The target was a DUF2442 domain-containing protein.

Target sequence: MKIIVDYNDSKSELKELKIHSAKYLADYAIRIKFNDGTEKVVDFKPFLSKSNHPSIKKYLDENKFSDFSLTDGNLNWNDYDLIFPIIDLYSGKIKE

Starting nanobody, numbered sequentially along the chain: EVQLVESGGRLVRTGGSLRLSCAASGFTGSPYFMGWFRQAPGKEREVVAAIRWSSGKGWHADFVKGRFTISRDNAKNTVYLQMNSLKPEDTAVYYCAAQGSPASDDWGLYWGQGTQVTVSS

Computed backbone of the complex, before any changes:
């Protein structure tokens, strides 16, 4: 068993999952590269389409949904108006 | 295990056409997304086109719009990229990519080994 302690790069690899980069693809899908090197295409369409909440359904406007930023290693829409737990993005299990 | 097998890359003249194919196997059921990426020497891998499997709805990067068309054969779990009006700047290794359902064990982005497309002037 190898113990890895007290190095910033090791800290990134072992302690905290973050998004390194994200790019809107199309049709409410976002390509996300995580700091552990994995890449996933996360599909938000079922979440957005099934919501009855007007504050969520407004993101069916693709211009609004594609206008996100990366803040503190996570996706951020309109100053935290919409965010997701990073583990849900990583697992692909996006729910209301 | 998920496997992606690309084919169809070759040398072609500027203005020519080429069709790439990618067959997917090993998914539980059908793929969820499939698409094409490319990587030129010294550049990062970039998306060219993608397709949502359930609807067959495709998307194309702006730099290939009107020239490239993604399509699929649902029965064969195969995606195609029709490449027309090829330019020297389209020279790259083209990679097939596919992703299974988030609810399945094969969730994650899978890559083929790539197929070389070279467009001569």
């Amino acid at each position: 068993m190898k113990i890895i302690v007290d190095y910033n790069d090791s800290k990134s690899e072992l302690k905290e999952l973050k998004i390194h980069s994200a790019k809107y693809l199309a049709d409410y899908a976002i390509r996300i590269k995580f700091n552990d090197g994995t890449e996933k295409v996360v599909d938000f369409k079922p979440f957005l389409s099934k919501s009855n909440h007007p504050s969520i359904k407004k993101y069916l406007d693709e211009n609004k949904f594609s206008d996100f930023s990366l803040t503190d290693g996570n996706l951020n829409w309109n100053d935290y108006d919409l965010i997701f737990p990073i583990i849900d993005l990583y697992s692909g299990k996006i729910k209301e | 295990e998920v496997q992606l097998v690309e084919s169809g890359g070759r040398l072609v003249r500027t203005g020519g056409s080429l069709r790439l194919s990618c067959a997917a196997s090993g998914f539980t059921g059908s793929p969820y997304f499939m698409g094409w990426f490319r990587q030129a020497p010294g550049k990062e891998r970039e998306v060219v086109a993608a397709i949502r499997w359930s609807s067959g709805k495709g998307w194309h990067a702006d730099f290939v719009k009107g020239r490239f068309t993604i399509s699929r054969d649902n029965a064969k779990n195969t995606v195609y990229l029709q490449m027309n009006s090829l330019k020297p700047e389209d020279t790259a290794v083209y990679y097939c990519a596919a992703q299974g359902s988030p609810a399945s064990d094969d969730w994650g982005l899978y890559w083929g080994q790539g197929t070389q497309v070279t467009v001569s002037s």

All structures and binding effects described here were computed, and none was tested by experiment.

The first trial, F33I, replaced a CDR1 phenylalanine that lay against the target's Ala29, Val41 and Asp43. Predicted affinity fell sharply. The variant could not be placed reliably, suggesting that a branched aliphatic side chain was a poor substitute for the flat ring.

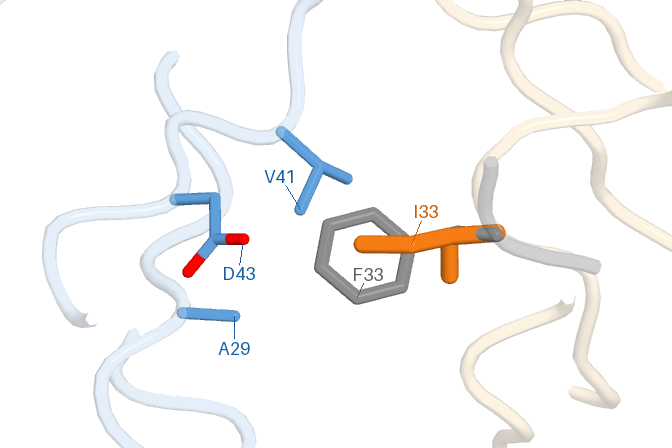
F33I near target Ala29, Val41 and Asp43, with the old side chain gray, the new one orange and target residues blue. Only one of the repeated predictions is pictured each time, with dashes for its possible hydrogen bonds; only those that persist from model to model count as bonds in the text.

Trial 2, R52N, changed a CDR2 arginine that formed salt bridges with target Asp27 and Asp43, hydrogen-bonded to the Asp27 backbone and sat near the like-charged Lys45. Predicted binding was reduced. Asn52 only hydrogen-bonded to Asp43, and neighboring contacts rearranged. The two aspartates probably favored a positive partner.

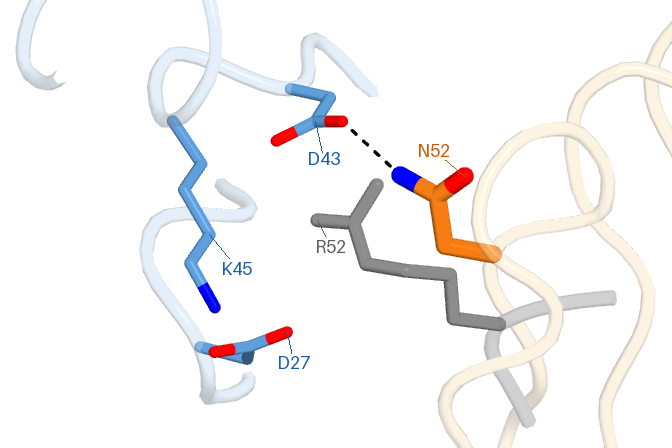
R52N with target Asp27, Asp43 and Lys45.

In trial 3, W59T replaced the CDR2 tryptophan resting on target Ala26. The modelled interface deteriorated. Thr59 still touched Ala26, so the contacts alone did not explain the loss, though threonine may have buried less surface.

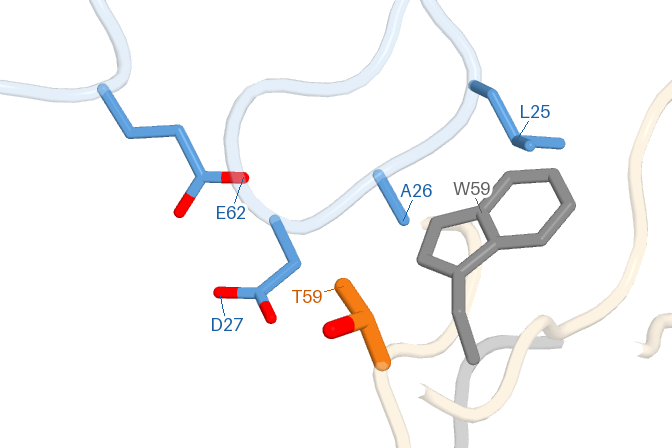
W59T beside target Leu25, Ala26 and Asp27.

Trial 4, R52Y, returned to the arginine bridging target Asp27 and Asp43. The predicted loss was large, and no dependable binding arrangement emerged. A bulky, neutral ring presumably could not replace a flexible cation between two carboxylates.

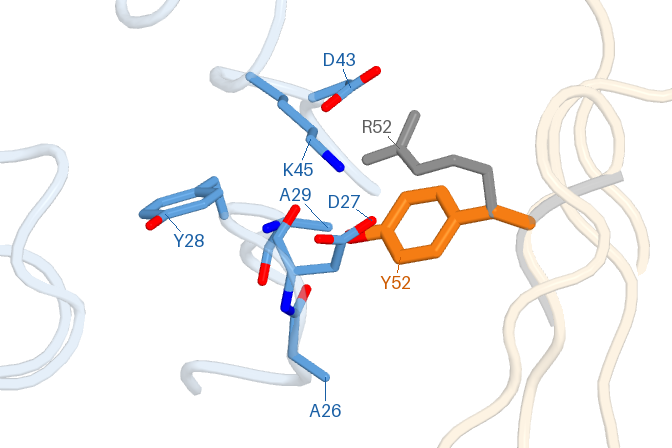
R52Y laid onto the parent's pose, near target Asp27, Asp43 and Lys45.

Trial 5, W107F, altered a CDR3 tryptophan lying against target Lys40, Tyr90, Ser91 and Gly92. Predicted affinity rose, and this variant became the parent sequence. Phe107 kept these contacts except Tyr90, while binder Leu109 gained a backbone-to-backbone hydrogen bond with target Glu39. The smaller ring may have let the loop settle against that strand.

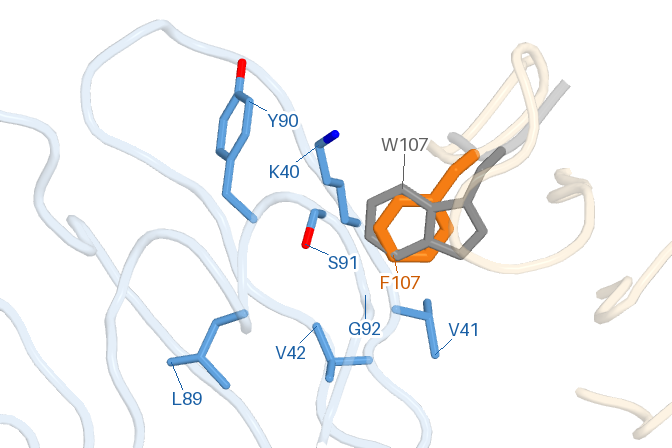
W107F among target Lys40, Tyr90, Ser91 and Gly92.

Trial 6, A103G/G108K, changed two CDR3 residues: Ala103 grazed target Lys93, and Gly108 grazed target Glu39 and Lys40. The modelled interface improved, and both mutations joined the parent sequence. Gly103 made a main-chain hydrogen bond with target Ser91, whereas Lys108 stayed peripheral. Binder Phe107 gained contact with target Tyr90 and a backbone hydrogen bond to Lys40, although binder Phe33 and Lys57 lost some packing. Glycine's flexibility may have helped, but neither mutation was tried alone.

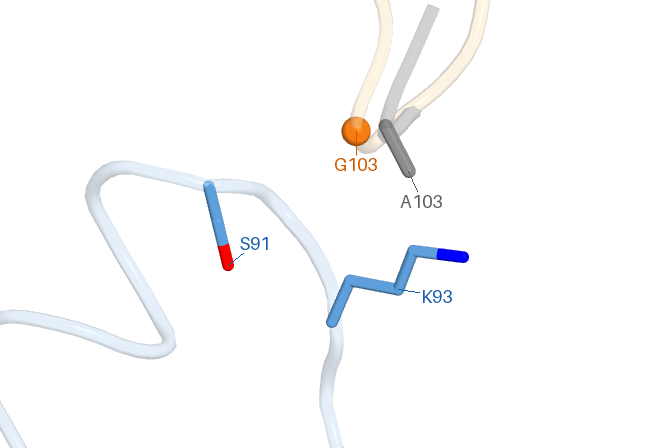
A103G with target Ser91 and Lys93.

In trial 7, F33R/F107E replaced the rings contacting target Val41 and Asp43 (Phe33) and target Lys40, Tyr90, Ser91 and Gly92 (Phe107). Predicted binding was greatly reduced, with no reliable placement. Burying charges where aromatic rings had sat was probably costly, though the two effects could not be separated.

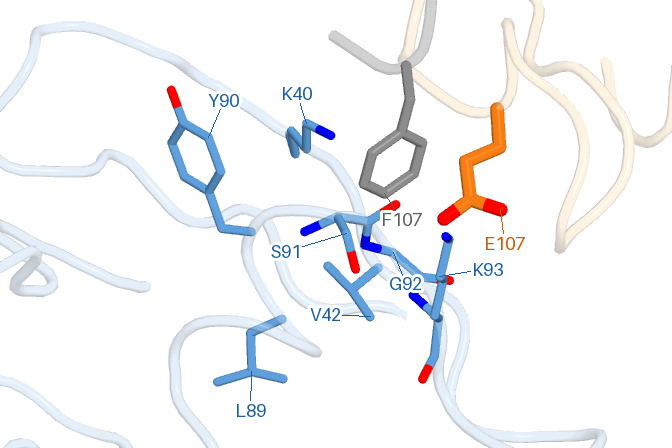
F107E near target Lys40, Tyr90, Ser91 and Gly92.

Trial 8, F33G/R52Y, exchanged both the ring on target Val41 and Asp43 and the arginine between Asp27 and Asp43. A large predicted loss followed. The nanobody adopted a different pose, in which Gly33 had no consistent contact and Tyr52 touched target Pro85 and hydrogen-bonded to Asp88. The original site had apparently lost its anchors.

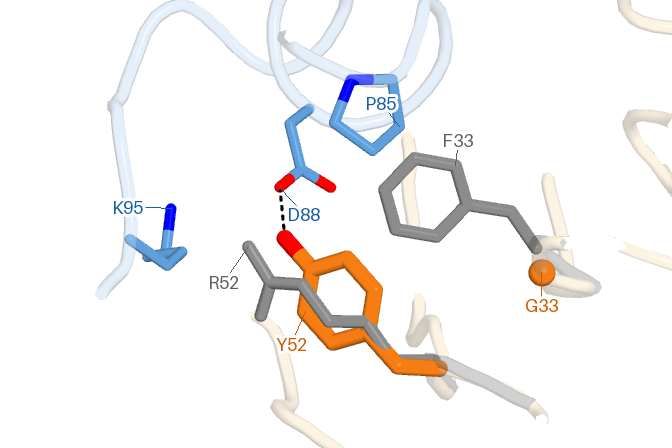
F33G/R52Y with target Pro85, Asp88 and Lys95, the parent laid onto the variant's pose.

Trial 9 introduced Q99L/L109K into CDR3. Gln99 had touched target Lys40 and Val41, hydrogen-bonding to the latter's backbone; Leu109 had lain against target Arg31, Glu39 and Val41. Predicted affinity fell steeply, and the complex could not be modelled with confidence. Likely causes were the missing glutamine amide and a new positive charge near target Arg31 and Val41.

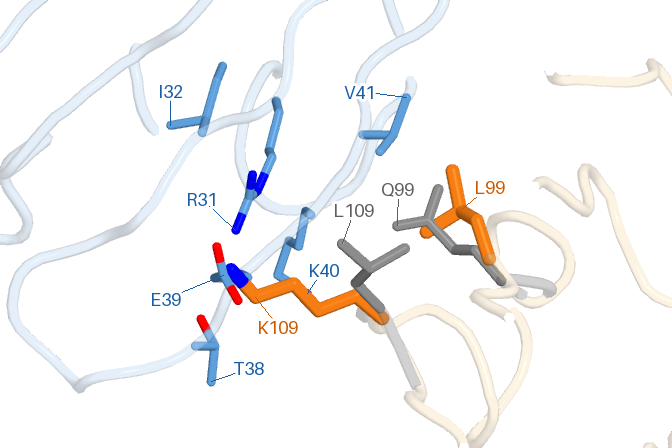
Q99L/L109K laid onto the parent's pose, near target Arg31, Glu39, Lys40 and Val41.

Trial 10 was F33M/K57E/P102S. In the parent sequence, Phe33 contacted target Val41 and Asp43, Lys57 had no lasting partner, and Pro102 rested on target Gly92. The modelled interface deteriorated badly, leaving the pose uncertain. This fitted a need for a ring at binder position 33, but any of the mutations could have contributed.

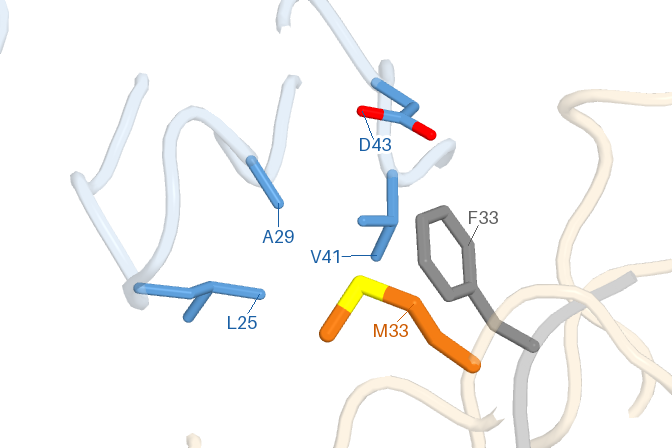
F33M beside target Leu25, Ala29, Val41 and Asp43.

Trial 11, P31I/R52K/W53R, changed the arginine bridging target Asp27 and Asp43 along with two residues lacking regular target contacts. The result was a predicted gain, and all three mutations entered the parent sequence. Lys52 retained both salt bridges and the backbone hydrogen bond, packed against target Asp27, Ala29 and Asp43, and no longer had its charge close to target Lys45. Binder Ser54 now hydrogen-bonded to target Asp43 and touched Pro46, while binder Phe33 traded target Asp43 for Leu25. Ile31 and Arg53 stayed off the interface, making a better-fitting lysine the plausible explanation, although it was never isolated.

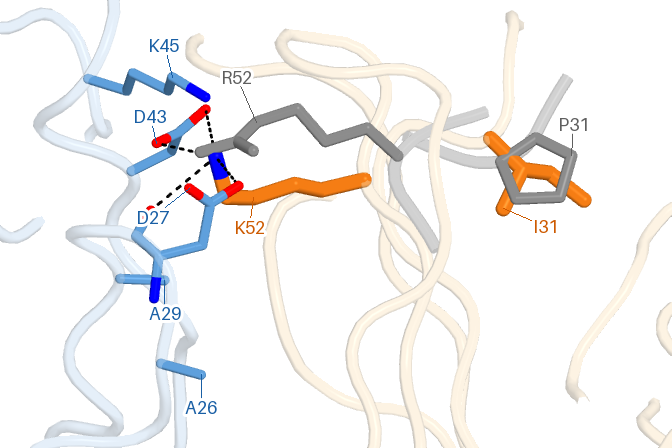
P31I/R52K with target Asp27, Ala29, Asp43 and Lys45.

In trial 12, Q99E/P102G/F107Y altered the glutamine bonded to target Val41, the proline on target Gly92, and the ring against target Lys40 and Tyr90 through Gly92. Predicted binding was much reduced. No trustworthy pose was available to explain why, but added charge, a looser loop or the extra hydroxyl might each have disturbed CDR3.

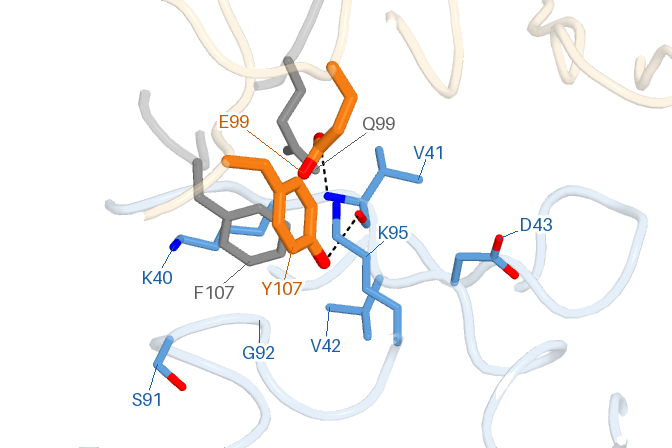
Q99E/F107Y near target Lys40, Val41, Ser91 and Gly92.

Trial 13, Y32D/P102E/F107Y, changed that same proline and phenylalanine, plus the CDR1 tyrosine that touched and hydrogen-bonded to target Asp43. Predicted affinity fell markedly. The pose shifted: Asp32 sat near the like-charged Asp43, Glu102 found no stable partner, and Tyr107 lay against target Lys40, Val41, Val42 and Gly92. Binder Ser54 and Gly103 lost their hydrogen bonds. Repulsion and disrupted loop packing may both have mattered.

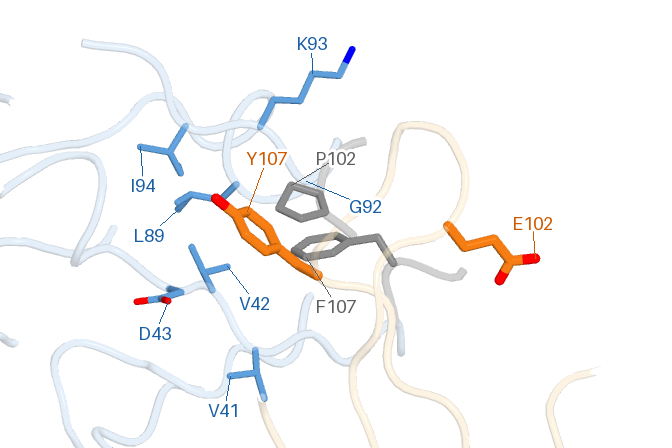
P102E/F107Y with target Val41, Val42, Gly92 and Lys93.

Trial 14, S54T/F107K, replaced the serine engaging target Asp43 and Pro46 and the ring between target Lys40 and Gly92. It brought a large predicted loss. Thr54 held no regular contact, Lys107 only brushed target Lys40, and binder Gly103 lost its bond to target Ser91. Lysine probably could not reproduce the ring's packing, and threonine's methyl may also have interfered.

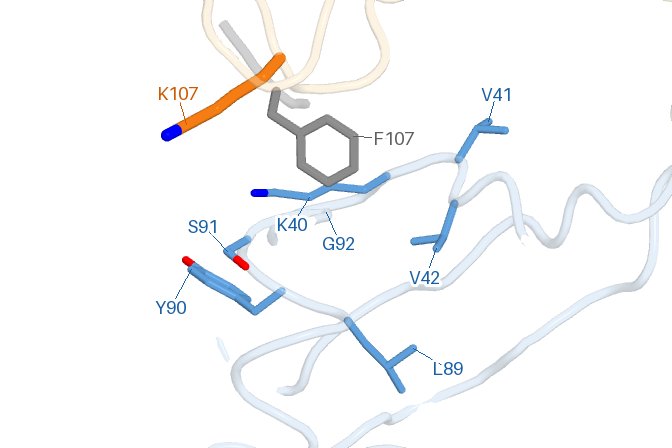
F107K among target Lys40, Tyr90, Ser91 and Gly92.

Trial 15, F33E, changed the phenylalanine now resting on target Leu25 and Val41. The modelled interface deteriorated severely. The nanobody took another pose, with Glu33 making no persistent contact, probably because the hydrophobic patch offered a carboxylate little compensation for shedding water.

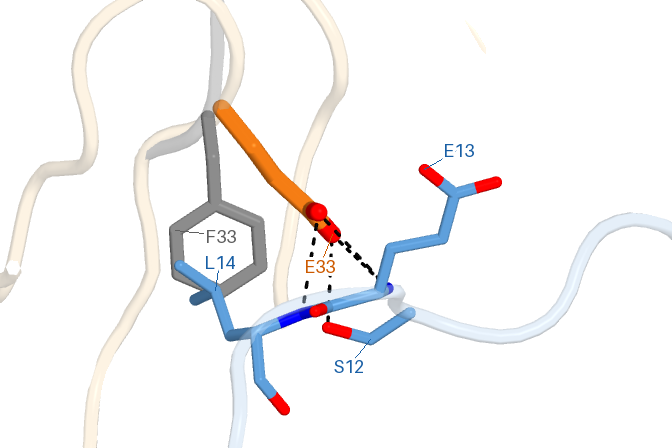
F33E with target Ser12, Glu13 and Leu14, the parent laid onto the variant's pose.

Trial 16, S55N, replaced a CDR2 serine hydrogen-bonded to target Asp27. Predicted binding was essentially unchanged, and the parent sequence was kept. Asn55 preserved the bond and added packing against Asp27, suggesting that either small polar side chain could serve.

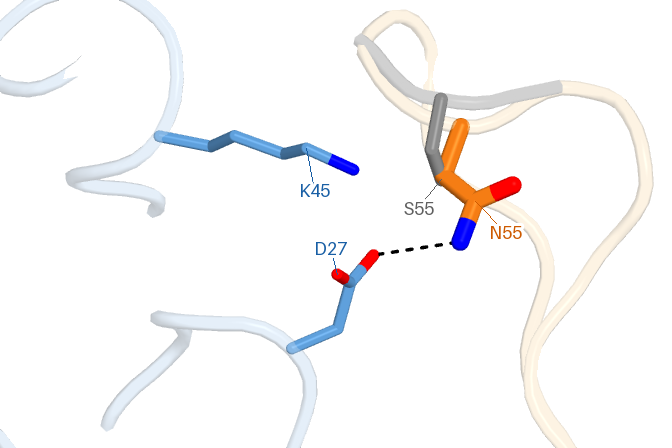
S55N beside target Asp27 and Lys45.

The best design came from trial 11 and carried P31I/R52K/W53R/A103G/W107F/G108K, with a confidently modelled interface and a large predicted gain over the starting nanobody.

Final sequence: EVQLVESGGRLVRTGGSLRLSCAASGFTGSIYFMGWFRQAPGKEREVVAAIKRSSGKGWHADFVKGRFTISRDNAKNTVYLQMNSLKPEDTAVYYCAAQGSPGSDDFKLYWGQGTQVTVSS

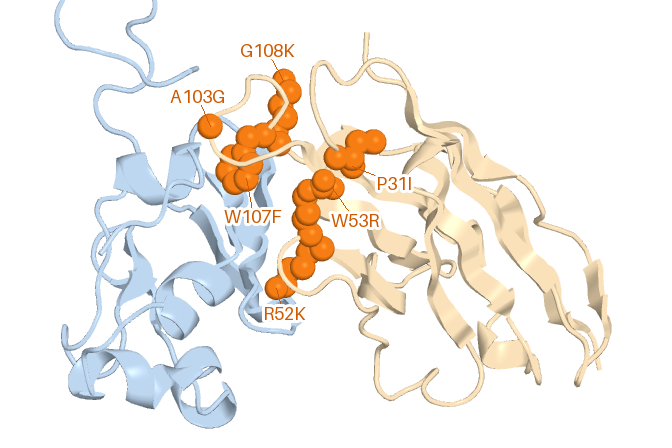
The whole final complex, with the target pale blue, the binder pale orange and side chains differing from the start as orange spheres.

Overall, the predictions favored a binder that combined aromatic packing with a well-placed positive charge. Binder Phe33 covered target Leu25 and Val41, and Trp59 suited target Ala26 better than threonine did. At binder position 107, phenylalanine was preferred to tryptophan against target Lys40 and Tyr90 through Gly92. Position 52 called for a flexible cation between target Asp27 and Asp43, lysine in the best design, with neutral hydrogen-bond donors around it at binder positions 32, 54 and 55.

In CDR3, the favored design held Gln99 and Leu109 along the target strand from Glu39 to Val41, and Pro102 and Gly103 against target Gly92 and Ser91, although these positions were only changed in combinations. The predictions argued against removing the ring at binder position 33, neutralizing 52 or shrinking 59 to threonine. Less directly, they also disfavored a charge or hydroxyl at 107 and an acidic residue at 32, facing target Asp43.